What does a binder meet on this protein? Mostly a ridged sheet whose strands display aromatic side chains, with positively charged residues around them and loops at the edge. The target is a cold shock domain-containing protein from Alphaproteobacteria; such domains typically bind single-stranded nucleic acids. The binder is a nanobody, a single antibody domain that grips with three loops, CDR1 to CDR3.

Target sequence: MRQGKVKWYNGKKCFGFITPDTPNENGNTDDVFVHSSSLKAAGIRFLNENDIVEFEEEVRNDKLSATTITLIQRDEESARRFQERRAERRRAIEDRKQREEKSTRRGFAFWKK

Starting nanobody sequence: QVQLAESGGGLVQPGGSLRLSCSASGGTGPIYYTGWYRQAPGKQRELVASIITYVDEITNYADSVKGRFTISRDNVEKRVYLEMNNLKPEDTAVYYCNADNPGEDYWGQGTQVTVSS

Predicted starting complex, target first:
Amino acid sequence: MRQGKVKWYNGKKCFGFITPDTPNENGNTDDVFVHSSSLKAAGIRFLNENDIVEFEEEVRNDKLSATTITLIQRDEESARRFQERRAERRRAIEDRKQREEKSTRRGFAFWKK
Amino acid sequence: QVQLAESGGGLVQPGGSLRLSCSASGGTGPIYYTGWYRQAPGKQRELVASIITYVDEITNYADSVKGRFTISRDNVEKRVYLEMNNLKPEDTAVYYCNADNPGEDYWGQGTQVTVSS
């Protein structure tokens, strides 16, 4: 198994890359592809940039692909940014709902009252 | 800097077929992800089909289009196709091509698909 840092992962697109900390047995230092199926098999719901992982790999079509992956440590800054974006999305959804409710209530109240 | 262009949209009757094409230009590296998304008036943009071509070809389809749509890639011409068969009125939307290399997310301008009698 090798250790590496998550370079990038997109949960909606279901893939990402790991930058290994060390070369493999063949001296290969390339980024390692990861698909969401490997994360699901490991019980991992998502990865953030700079999370530290351990992984096994295989070569497919001359590319490195992760086969087994374990989350070692969440990156604190990336985790904080992730929660901030979720909070912003939830607030934007709530604000849009309130605007829609006010518009509907204003028009509906016009005819009821 | 990648530029995406969609083509192949149009007006078609229910049950008909269309083939969308997404071409990429201006970039210097390979594109590993291409997705087709669609947005109907008043609705949110939704994924229709995607293809990942890094280690293998990995395709994914929305449930609403499985069995009717096929995504494919032509590496020689750097094009991604969406073959749409048995089209229905609910497939009416603007279809967008999306490409993603890590850290760079590109969108096309969109092509209109209208399915109406």

Residues are numbered sequentially along each chain. All structures and outcomes here are computed by a model that scores predicted interfaces; none is measured.

The target's aromatic patch includes Trp8, Phe15, Phe17 and Phe33, with Lys13, Arg60 and Lys63 supplying positive charge. In the starting pose, binder residues Tyr32 and Tyr33 come from CDR1, Ile52 to Ile58 from CDR2, and Asn98 to Asp105 from CDR3. This design is the first reference.

## Trial 1: Tyr54Trp + Asn98Trp + Asp100Glu

Can two larger aromatics and a longer acid serve here? In the reference, Tyr54 lies against target Phe17, Phe33 and Lys63, and its backbone hydrogen-bonds to Lys63. Asn98 hydrogen-bonds to Lys13, while Asp100 touches Trp8 and Lys13 and forms a salt bridge with the lysine.

Prediction: the trio comes out far behind, and the reference stays. The model finds no dependable placement, so new contacts cannot be read. One possible reason is that Trp98, being mostly nonpolar, is a poor substitute for Asn98 beside charged Lys13.

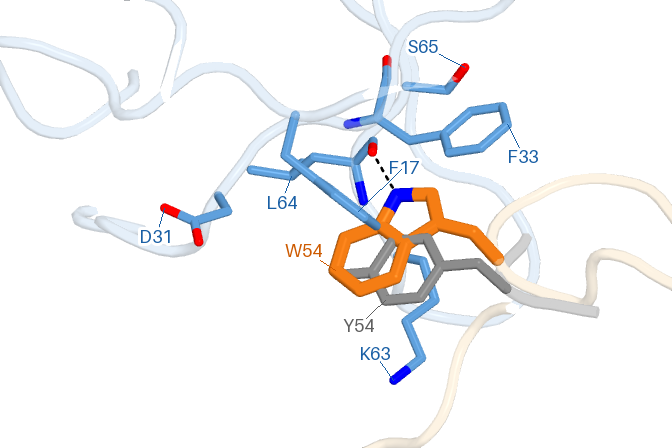
Close-up of Tyr54Trp near target Phe17, Phe33 and Lys63, with the old side chain gray, the new one orange and the target's residues blue. These views use one predicted model apiece and draw its polar contacts as dashes; the text goes by what most predictions agree on, which may be fewer bonds.

## Trial 2: Tyr33Leu + Tyr54Arg + Ile58Leu

What if two tyrosines give way to a leucine and an arginine, while an isoleucine becomes leucine? Tyr33 rests on target Lys13 and Phe15, Tyr54 has the contacts described above, and Ile58 covers Phe33 and His35.

Prediction: this combination is expected to be strongly harmful, leaving the reference unchanged. Its pose is too uncertain to assign contacts. Arg54 would bring positive charge towards Lys63, a likely source of repulsion, though the three edits are not separated.

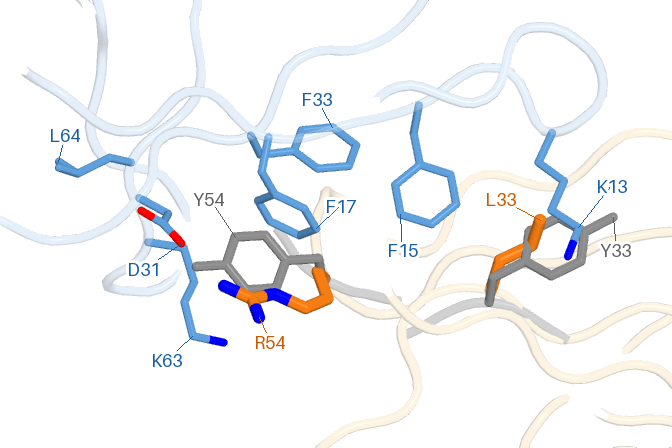
Close-up of Tyr54Arg and Tyr33Leu, laid onto the earlier design's pose, near target Lys13, Phe15, Phe17, Phe33 and Lys63.

## Trial 3: Tyr33Thr + Gly103Leu + Asp105Arg

Does the CDR3 acid matter if its charge is reversed? Asp105 forms a salt bridge with target Lys13. Tyr33 touches Lys13 and Phe15, and Gly103 makes only slight contact with Trp8.

Prediction: far behind the reference, which is kept. No trustworthy arrangement emerges for the new side chains. Arg105 would set like charge against Lys13, which may contribute, but the loss of Tyr33's ring comes in the same trial.

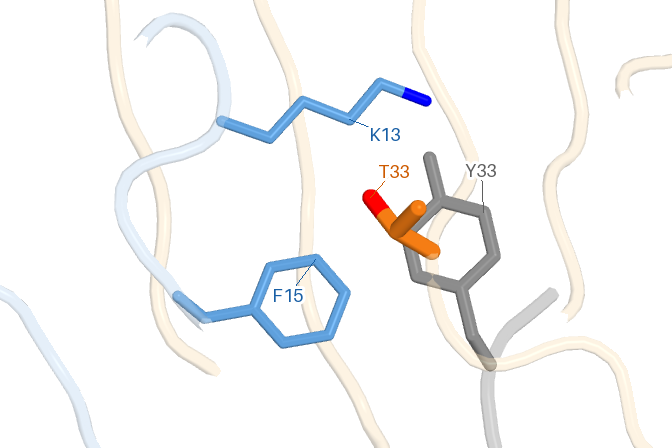
Close-up of Tyr33Thr near target Lys13 and Phe15.

## Trial 4: Ile52Leu + Tyr54Leu + Asp56Ser

Could CDR2 work with simpler side chains? Ile52 sits against target Phe15 and Phe33. Tyr54 spans Phe17, Phe33 and Lys63, and Asp56 pairs with Arg60 through a salt bridge and hydrogen-bonds to Asn61.

Prediction: these edits together are predicted to be very harmful, so the reference does not move. The modelled interface is not firm enough to show what replaces the old contacts. Leu54 is greasy but lacks an aromatic ring, perhaps a weaker match for the two phenylalanines.

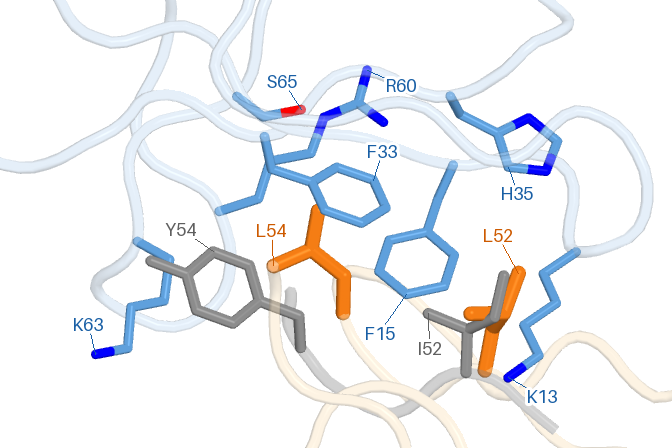
Close-up of Tyr54Leu and Ile52Leu near target Phe15, Phe33, Arg60 and Lys63.

## Trial 5: Asp100His + Gly103Trp

Can rings in CDR3 make more of the aromatic patch? Asp100 touches target Trp8 and Lys13 and has a salt bridge to the latter; Gly103 only grazes Trp8.

Prediction: the pair comes out behind, and the reference holds. His100 still touches Trp8 and Lys13, but without the salt bridge, while Trp103 reaches Lys7. Pro102 gains a backbone hydrogen bond to Trp8 but loses its packing there, Tyr32 loses Phe17, and Ile58 loses Phe33. Those lost nonpolar contacts may outweigh the gains.

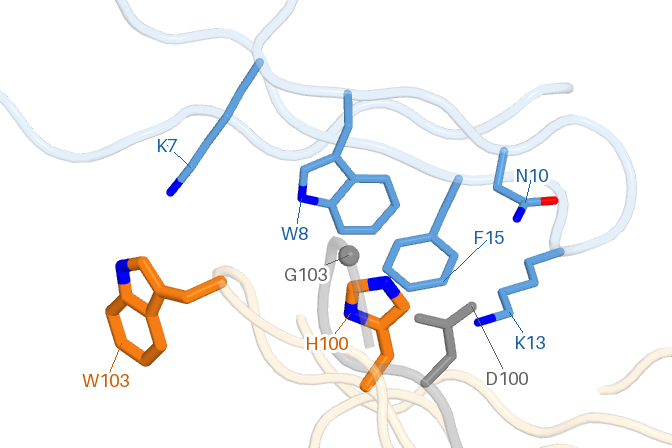
Close-up of Asp100His and Gly103Trp near target Lys7, Trp8 and Lys13.

## Trial 6: Thr28Ser + Gly29Arg + Tyr33Trp

Will a bigger ring do Tyr33's job? The tyrosine touches target Lys13 and Phe15. Thr28 and Gly29, also in CDR1, have no stable contact with the target.

Prediction: harmful, though less severely than the collapses in Trials 1 to 4; the reference remains. Trp33 keeps both contacts, and positions 28 and 29 still make none. Elsewhere, Pro102 loses contact with Phe17. The contacts do not clearly explain the result.

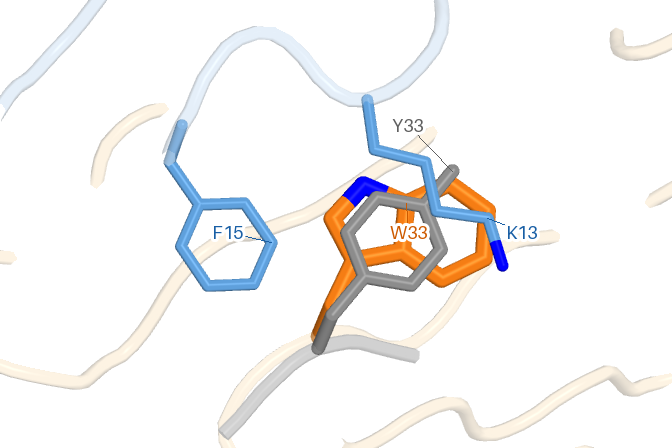
Close-up of Tyr33Trp near target Lys13 and Phe15.

## Trial 7: Tyr54Phe + Gly103Thr

How much does Tyr54 depend on its hydroxyl group? It lies against target Phe17, Phe33 and Lys63 and hydrogen-bonds to Lys63 through its backbone. Gly103 has its faint contact with Trp8.

Prediction: the edited design comes out behind, so the reference is retained. Phe54 preserves every listed contact, including the backbone bond. Thr103 has no stable target contact, and Pro102 again loses Phe17. These small changes leave the cause open.

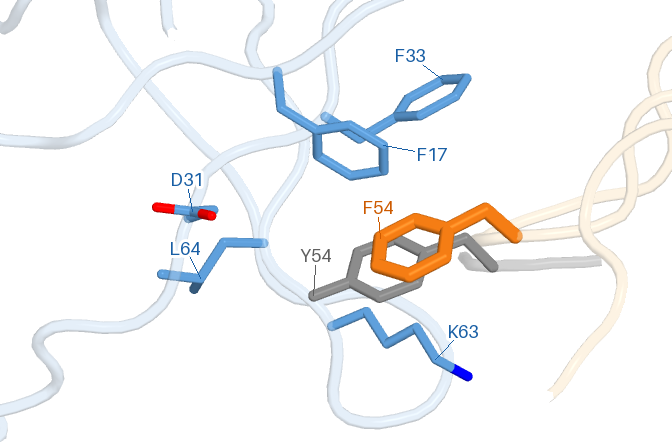
Close-up of Tyr54Phe near target Phe17, Phe33 and Lys63.

## Trial 8: Val55Gly + Gly103Lys

What happens if a CDR2 side chain is removed and a charged one is added in CDR3? Val55 touches target Phe33, Arg60 and Lys63, and its backbone hydrogen-bonds to Asn61. Gly103 is still at the edge of Trp8.

Prediction: the pair is predicted to be helpful and becomes the new reference. Gly55 loses the side-chain contacts but keeps its backbone bond, while Lys103 finds no stable partner. Tyr32 gains Phe15 and Asp56 now also lies against Arg60; Tyr54 loses its backbone bond and Pro102 loses Phe17. Gly55 may be tolerated because the bond it keeps needs no side chain.

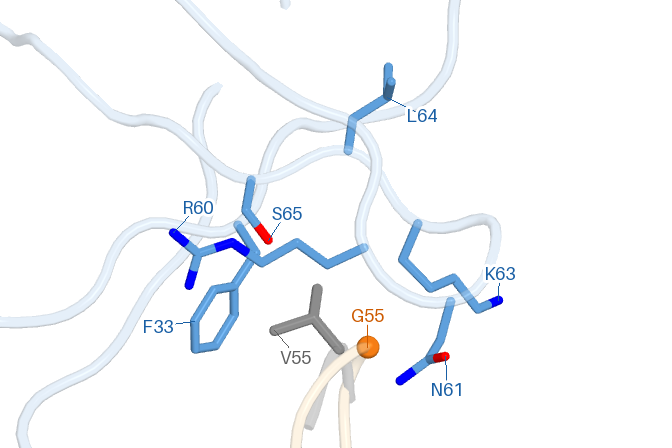
Close-up of Val55Gly near target Phe33, Arg60, Asn61 and Lys63.

## Trial 9: Tyr33Glu + Asp56Trp

Can an acid replace a ring in CDR1 while a ring replaces an acid in CDR2? Tyr33 touches target Lys13 and Phe15. Asp56 rests on Arg60, forms a salt bridge with it and hydrogen-bonds to Asn61.

Prediction: much worse than the reference, which stays with Gly55 and Lys103. The model cannot place this interface reliably. Glu33 might suit Lys13 by charge, but it offers no aromatic surface to Phe15, a plausible cost.

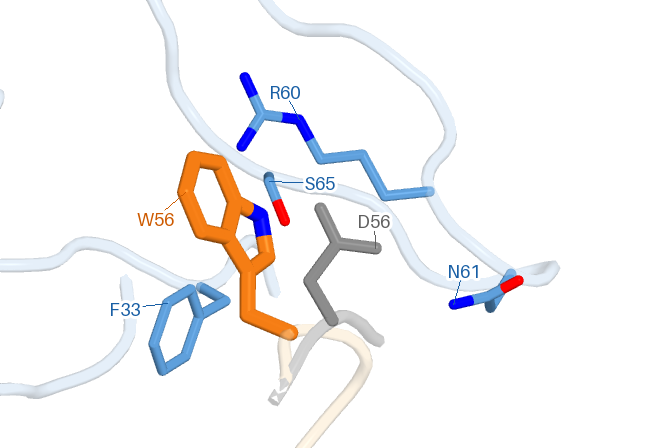
Close-up of Asp56Trp, laid onto the earlier design's pose, near target Phe33, Arg60 and Asn61.

## Trial 10: Tyr54Trp + Ile58Asp

Does CDR2 accept a larger ring alongside a new acid? Tyr54 touches target Phe17, Phe33 and Lys63; Ile58 covers Phe33 and His35.

Prediction: far behind, with no change of reference. Trp54 retains all three contacts and its side chain adds a hydrogen bond to the backbone of Leu64. Asp58 loses Phe33 and keeps only a trace of contact with His35. A charged side chain is probably a poor fit beside Phe33, although the edits were not tried apart.

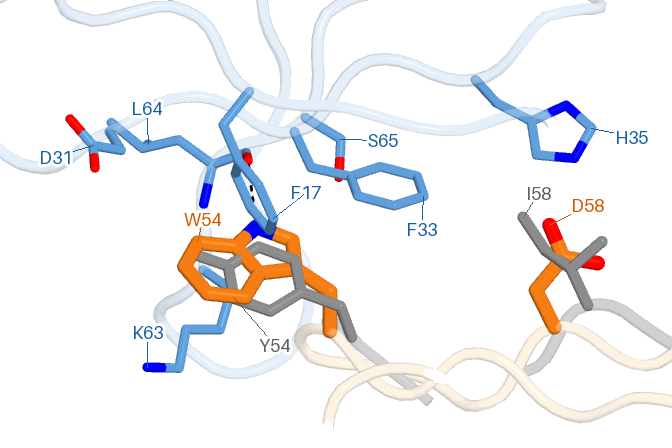
Close-up of Tyr54Trp and Ile58Asp near target Phe17, Phe33, His35, Lys63 and Leu64.

## Trial 11: Tyr32Asn + Tyr33Pro + Pro102Asp

Can the CDR1 tyrosines be spared? Tyr32 lies on target Phe15 and Phe17, and Tyr33 on Lys13 and Phe15. In CDR3, Pro102 touches Trp8.

Prediction: the combination is predicted to be severely harmful, and the reference survives intact. No credible set of new contacts results. Two aromatic side chains facing an aromatic patch disappear at once, which may be much of the cost.

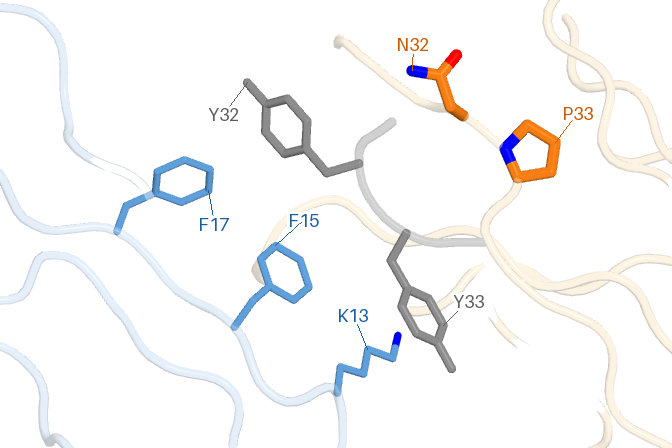
Close-up of Tyr32Asn and Tyr33Pro, laid onto the earlier design's pose, near target Lys13, Phe15 and Phe17.

## Trial 12: Asp56Asn + Asp100Phe + Asn101Thr

Are two acids worth more than their neutral replacements? Asp56 contacts target Arg60, with a salt bridge, and hydrogen-bonds to Asn61. Asp100 contacts Lys13, also with a salt bridge. Asn101 has no stable target contact.

Prediction: this trio comes out ahead and becomes the reference. Phe100 now covers Trp8, Asn10, Lys13 and Phe15. Asn56 keeps only light contact with Arg60 and Asn61, Thr101 stays uninvolved, and framework residue Tyr37 gains a hydrogen bond to Lys13. Phe100's broad aromatic surface may repay the lost salt bridges, but its share is not isolated.

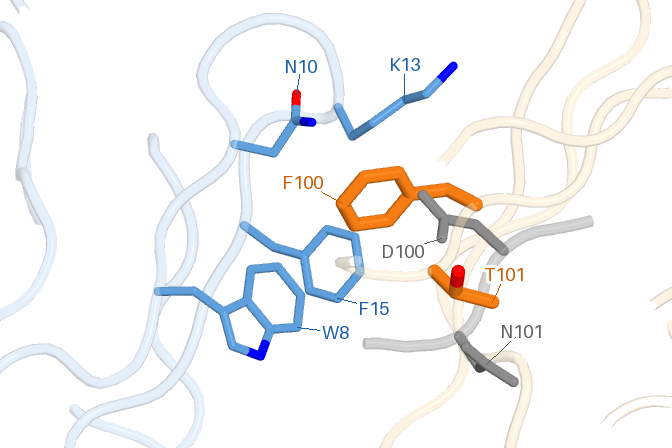
Close-up of Asp100Phe and Asn101Thr near target Trp8, Asn10, Lys13 and Phe15.

## Trial 13: Tyr33Asp + Asn56Asp + Asp105Asn

What if position 56 regains its acid while position 105 loses one? Asn56 lightly touches target Arg60 and Asn61, Asp105 holds its salt bridge with Lys13, and Tyr33 touches Lys13 and Phe15.

Prediction: far behind; the reference is not replaced. The new interface remains unresolved. Asn105 is neutral and cannot form the salt bridge to Lys13, one likely weakness among three simultaneous edits.

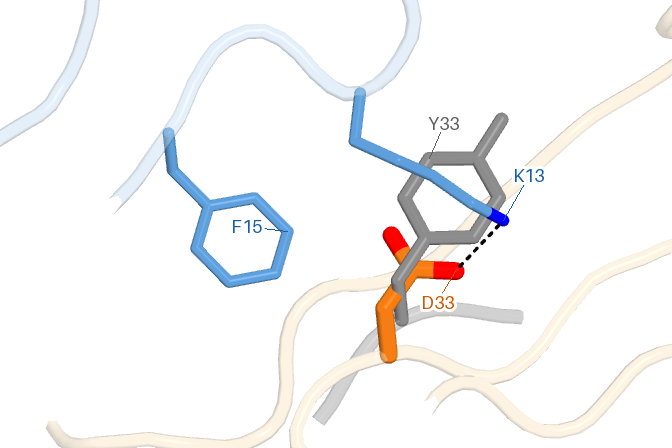
Close-up of Tyr33Asp near target Lys13 and Phe15.

## Trial 14: Tyr33Thr + Tyr54Leu + Asn98Arg

Can the interface do without two tyrosines if CDR3 gains an arginine? Tyr33 meets target Lys13 and Phe15, Tyr54 meets Phe17, Phe33 and Lys63, and Asn98 hydrogen-bonds to Lys13.

Prediction: a large setback, so the same reference goes forward. Where the new side chains would settle is unclear. Arg98 would add positive charge near Lys13, a probable mismatch, while both tyrosine rings are also lost.

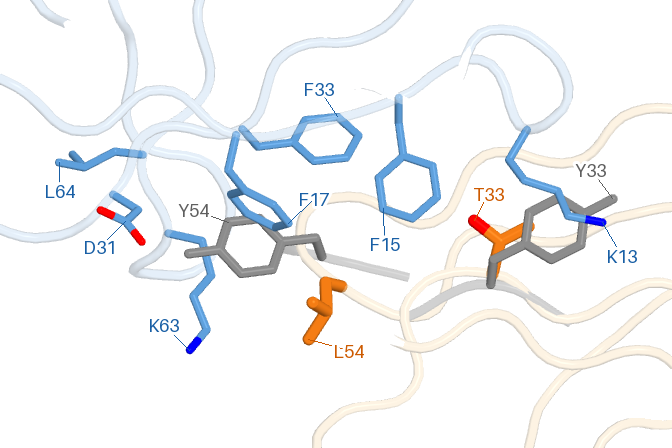
Close-up of Tyr54Leu and Tyr33Thr, laid onto the earlier design's pose, near target Lys13, Phe15, Phe17, Phe33 and Lys63.

## Trial 15: Gly29Ser + Thr53Val + Glu104Arg

Can edits away from the direct contacts matter? Gly29 in CDR1, Thr53 in CDR2 and Glu104 in CDR3 all lack a stable contact with the target.

Prediction: together they are predicted to be helpful, and all three enter the reference. Yet Ser29, Val53 and Arg104 gain no stable target contacts either. The contacts therefore do not explain the improvement, nor show which edit matters.

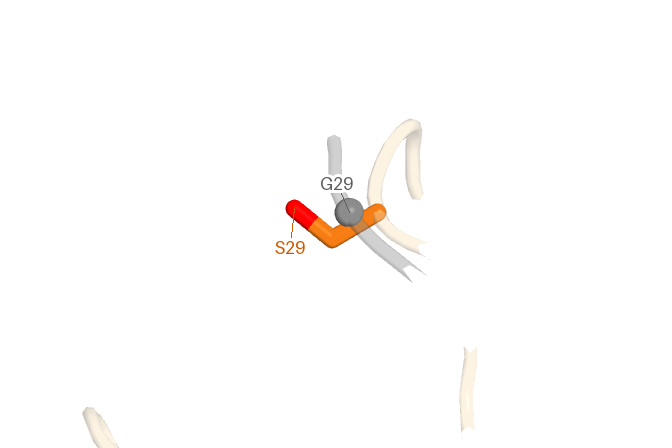
Close-up of Gly29Ser, with no target residue close enough to be drawn.

## Trial 16: Asn56Met + Pro102Phe

Would two larger nonpolar side chains improve the fit? Asn56 lies against target Arg60, and Pro102 against Trp8.

Prediction: harmless, with no meaningful change, so the reference stays. Met56 still touches Arg60, but Phe102 loses steady contact with the target. Binder Lys103 gains a salt bridge with target Glu49. That gain may offset the loss at Trp8.

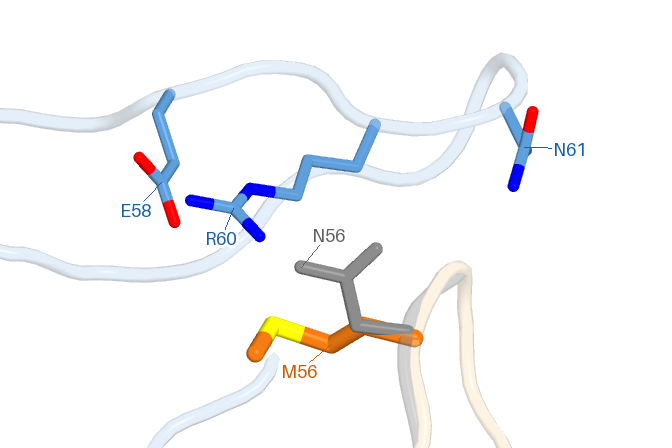
Close-up of Asn56Met near target Glu58, Arg60 and Asn61.

## The best design

The design carried forward from Trial 15 is the overall best, predicted to be far better than the start, with a confidently modelled interface.

Final nanobody sequence: QVQLAESGGGLVQPGGSLRLSCSASGGTSPIYYTGWYRQAPGKQRELVASIIVYGNEITNYADSVKGRFTISRDNVEKRVYLEMNNLKPEDTAVYYCNAFTPKRDYWGQGTQVTVSS

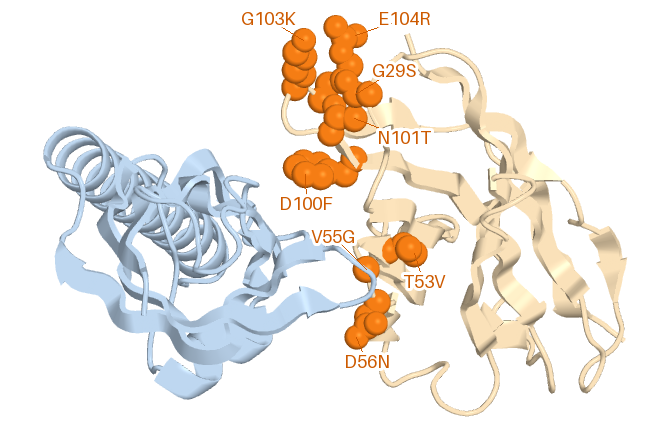
The whole final complex, with the target pale blue, the binder pale orange and the side chains that differ from the start shown as orange spheres.

## What this target wants from a binder

The predictions favor aromatic side chains over the target's aromatic patch. Tyr33 is the clearest case: every replacement tried there comes out behind, even Trp, which keeps its contacts, though other edits always accompany it. Tyr54 also looks worth keeping. Leu and Arg appear only in heavily losing combinations, while Phe and Trp preserve its main contacts without producing a winner. Tyr32 adds to this surface, and Phe100 belongs to a winning trio.

Nonpolar Ile52 and Ile58 suit the area around Phe33; an acid at 58 looks especially doubtful. Near Lys13, the predictions favor keeping Asp105 and Asn98 and avoiding added positive charge. Position 56 is more flexible: Asn appears in a winning trio and Met in a neutral pair, so an acid facing Arg60 is not essential. Gly55 can serve through its backbone, and Lys103 is compatible with the best design. Position 102 is less settled: Pro touches Trp8, Phe is tolerated in one pairing, and Asp appears only in a heavily losing trio.

Contacts alone do not settle everything. Trial 15 improves the prediction without a new one, so edits outside the interface deserve testing, ideally one at a time.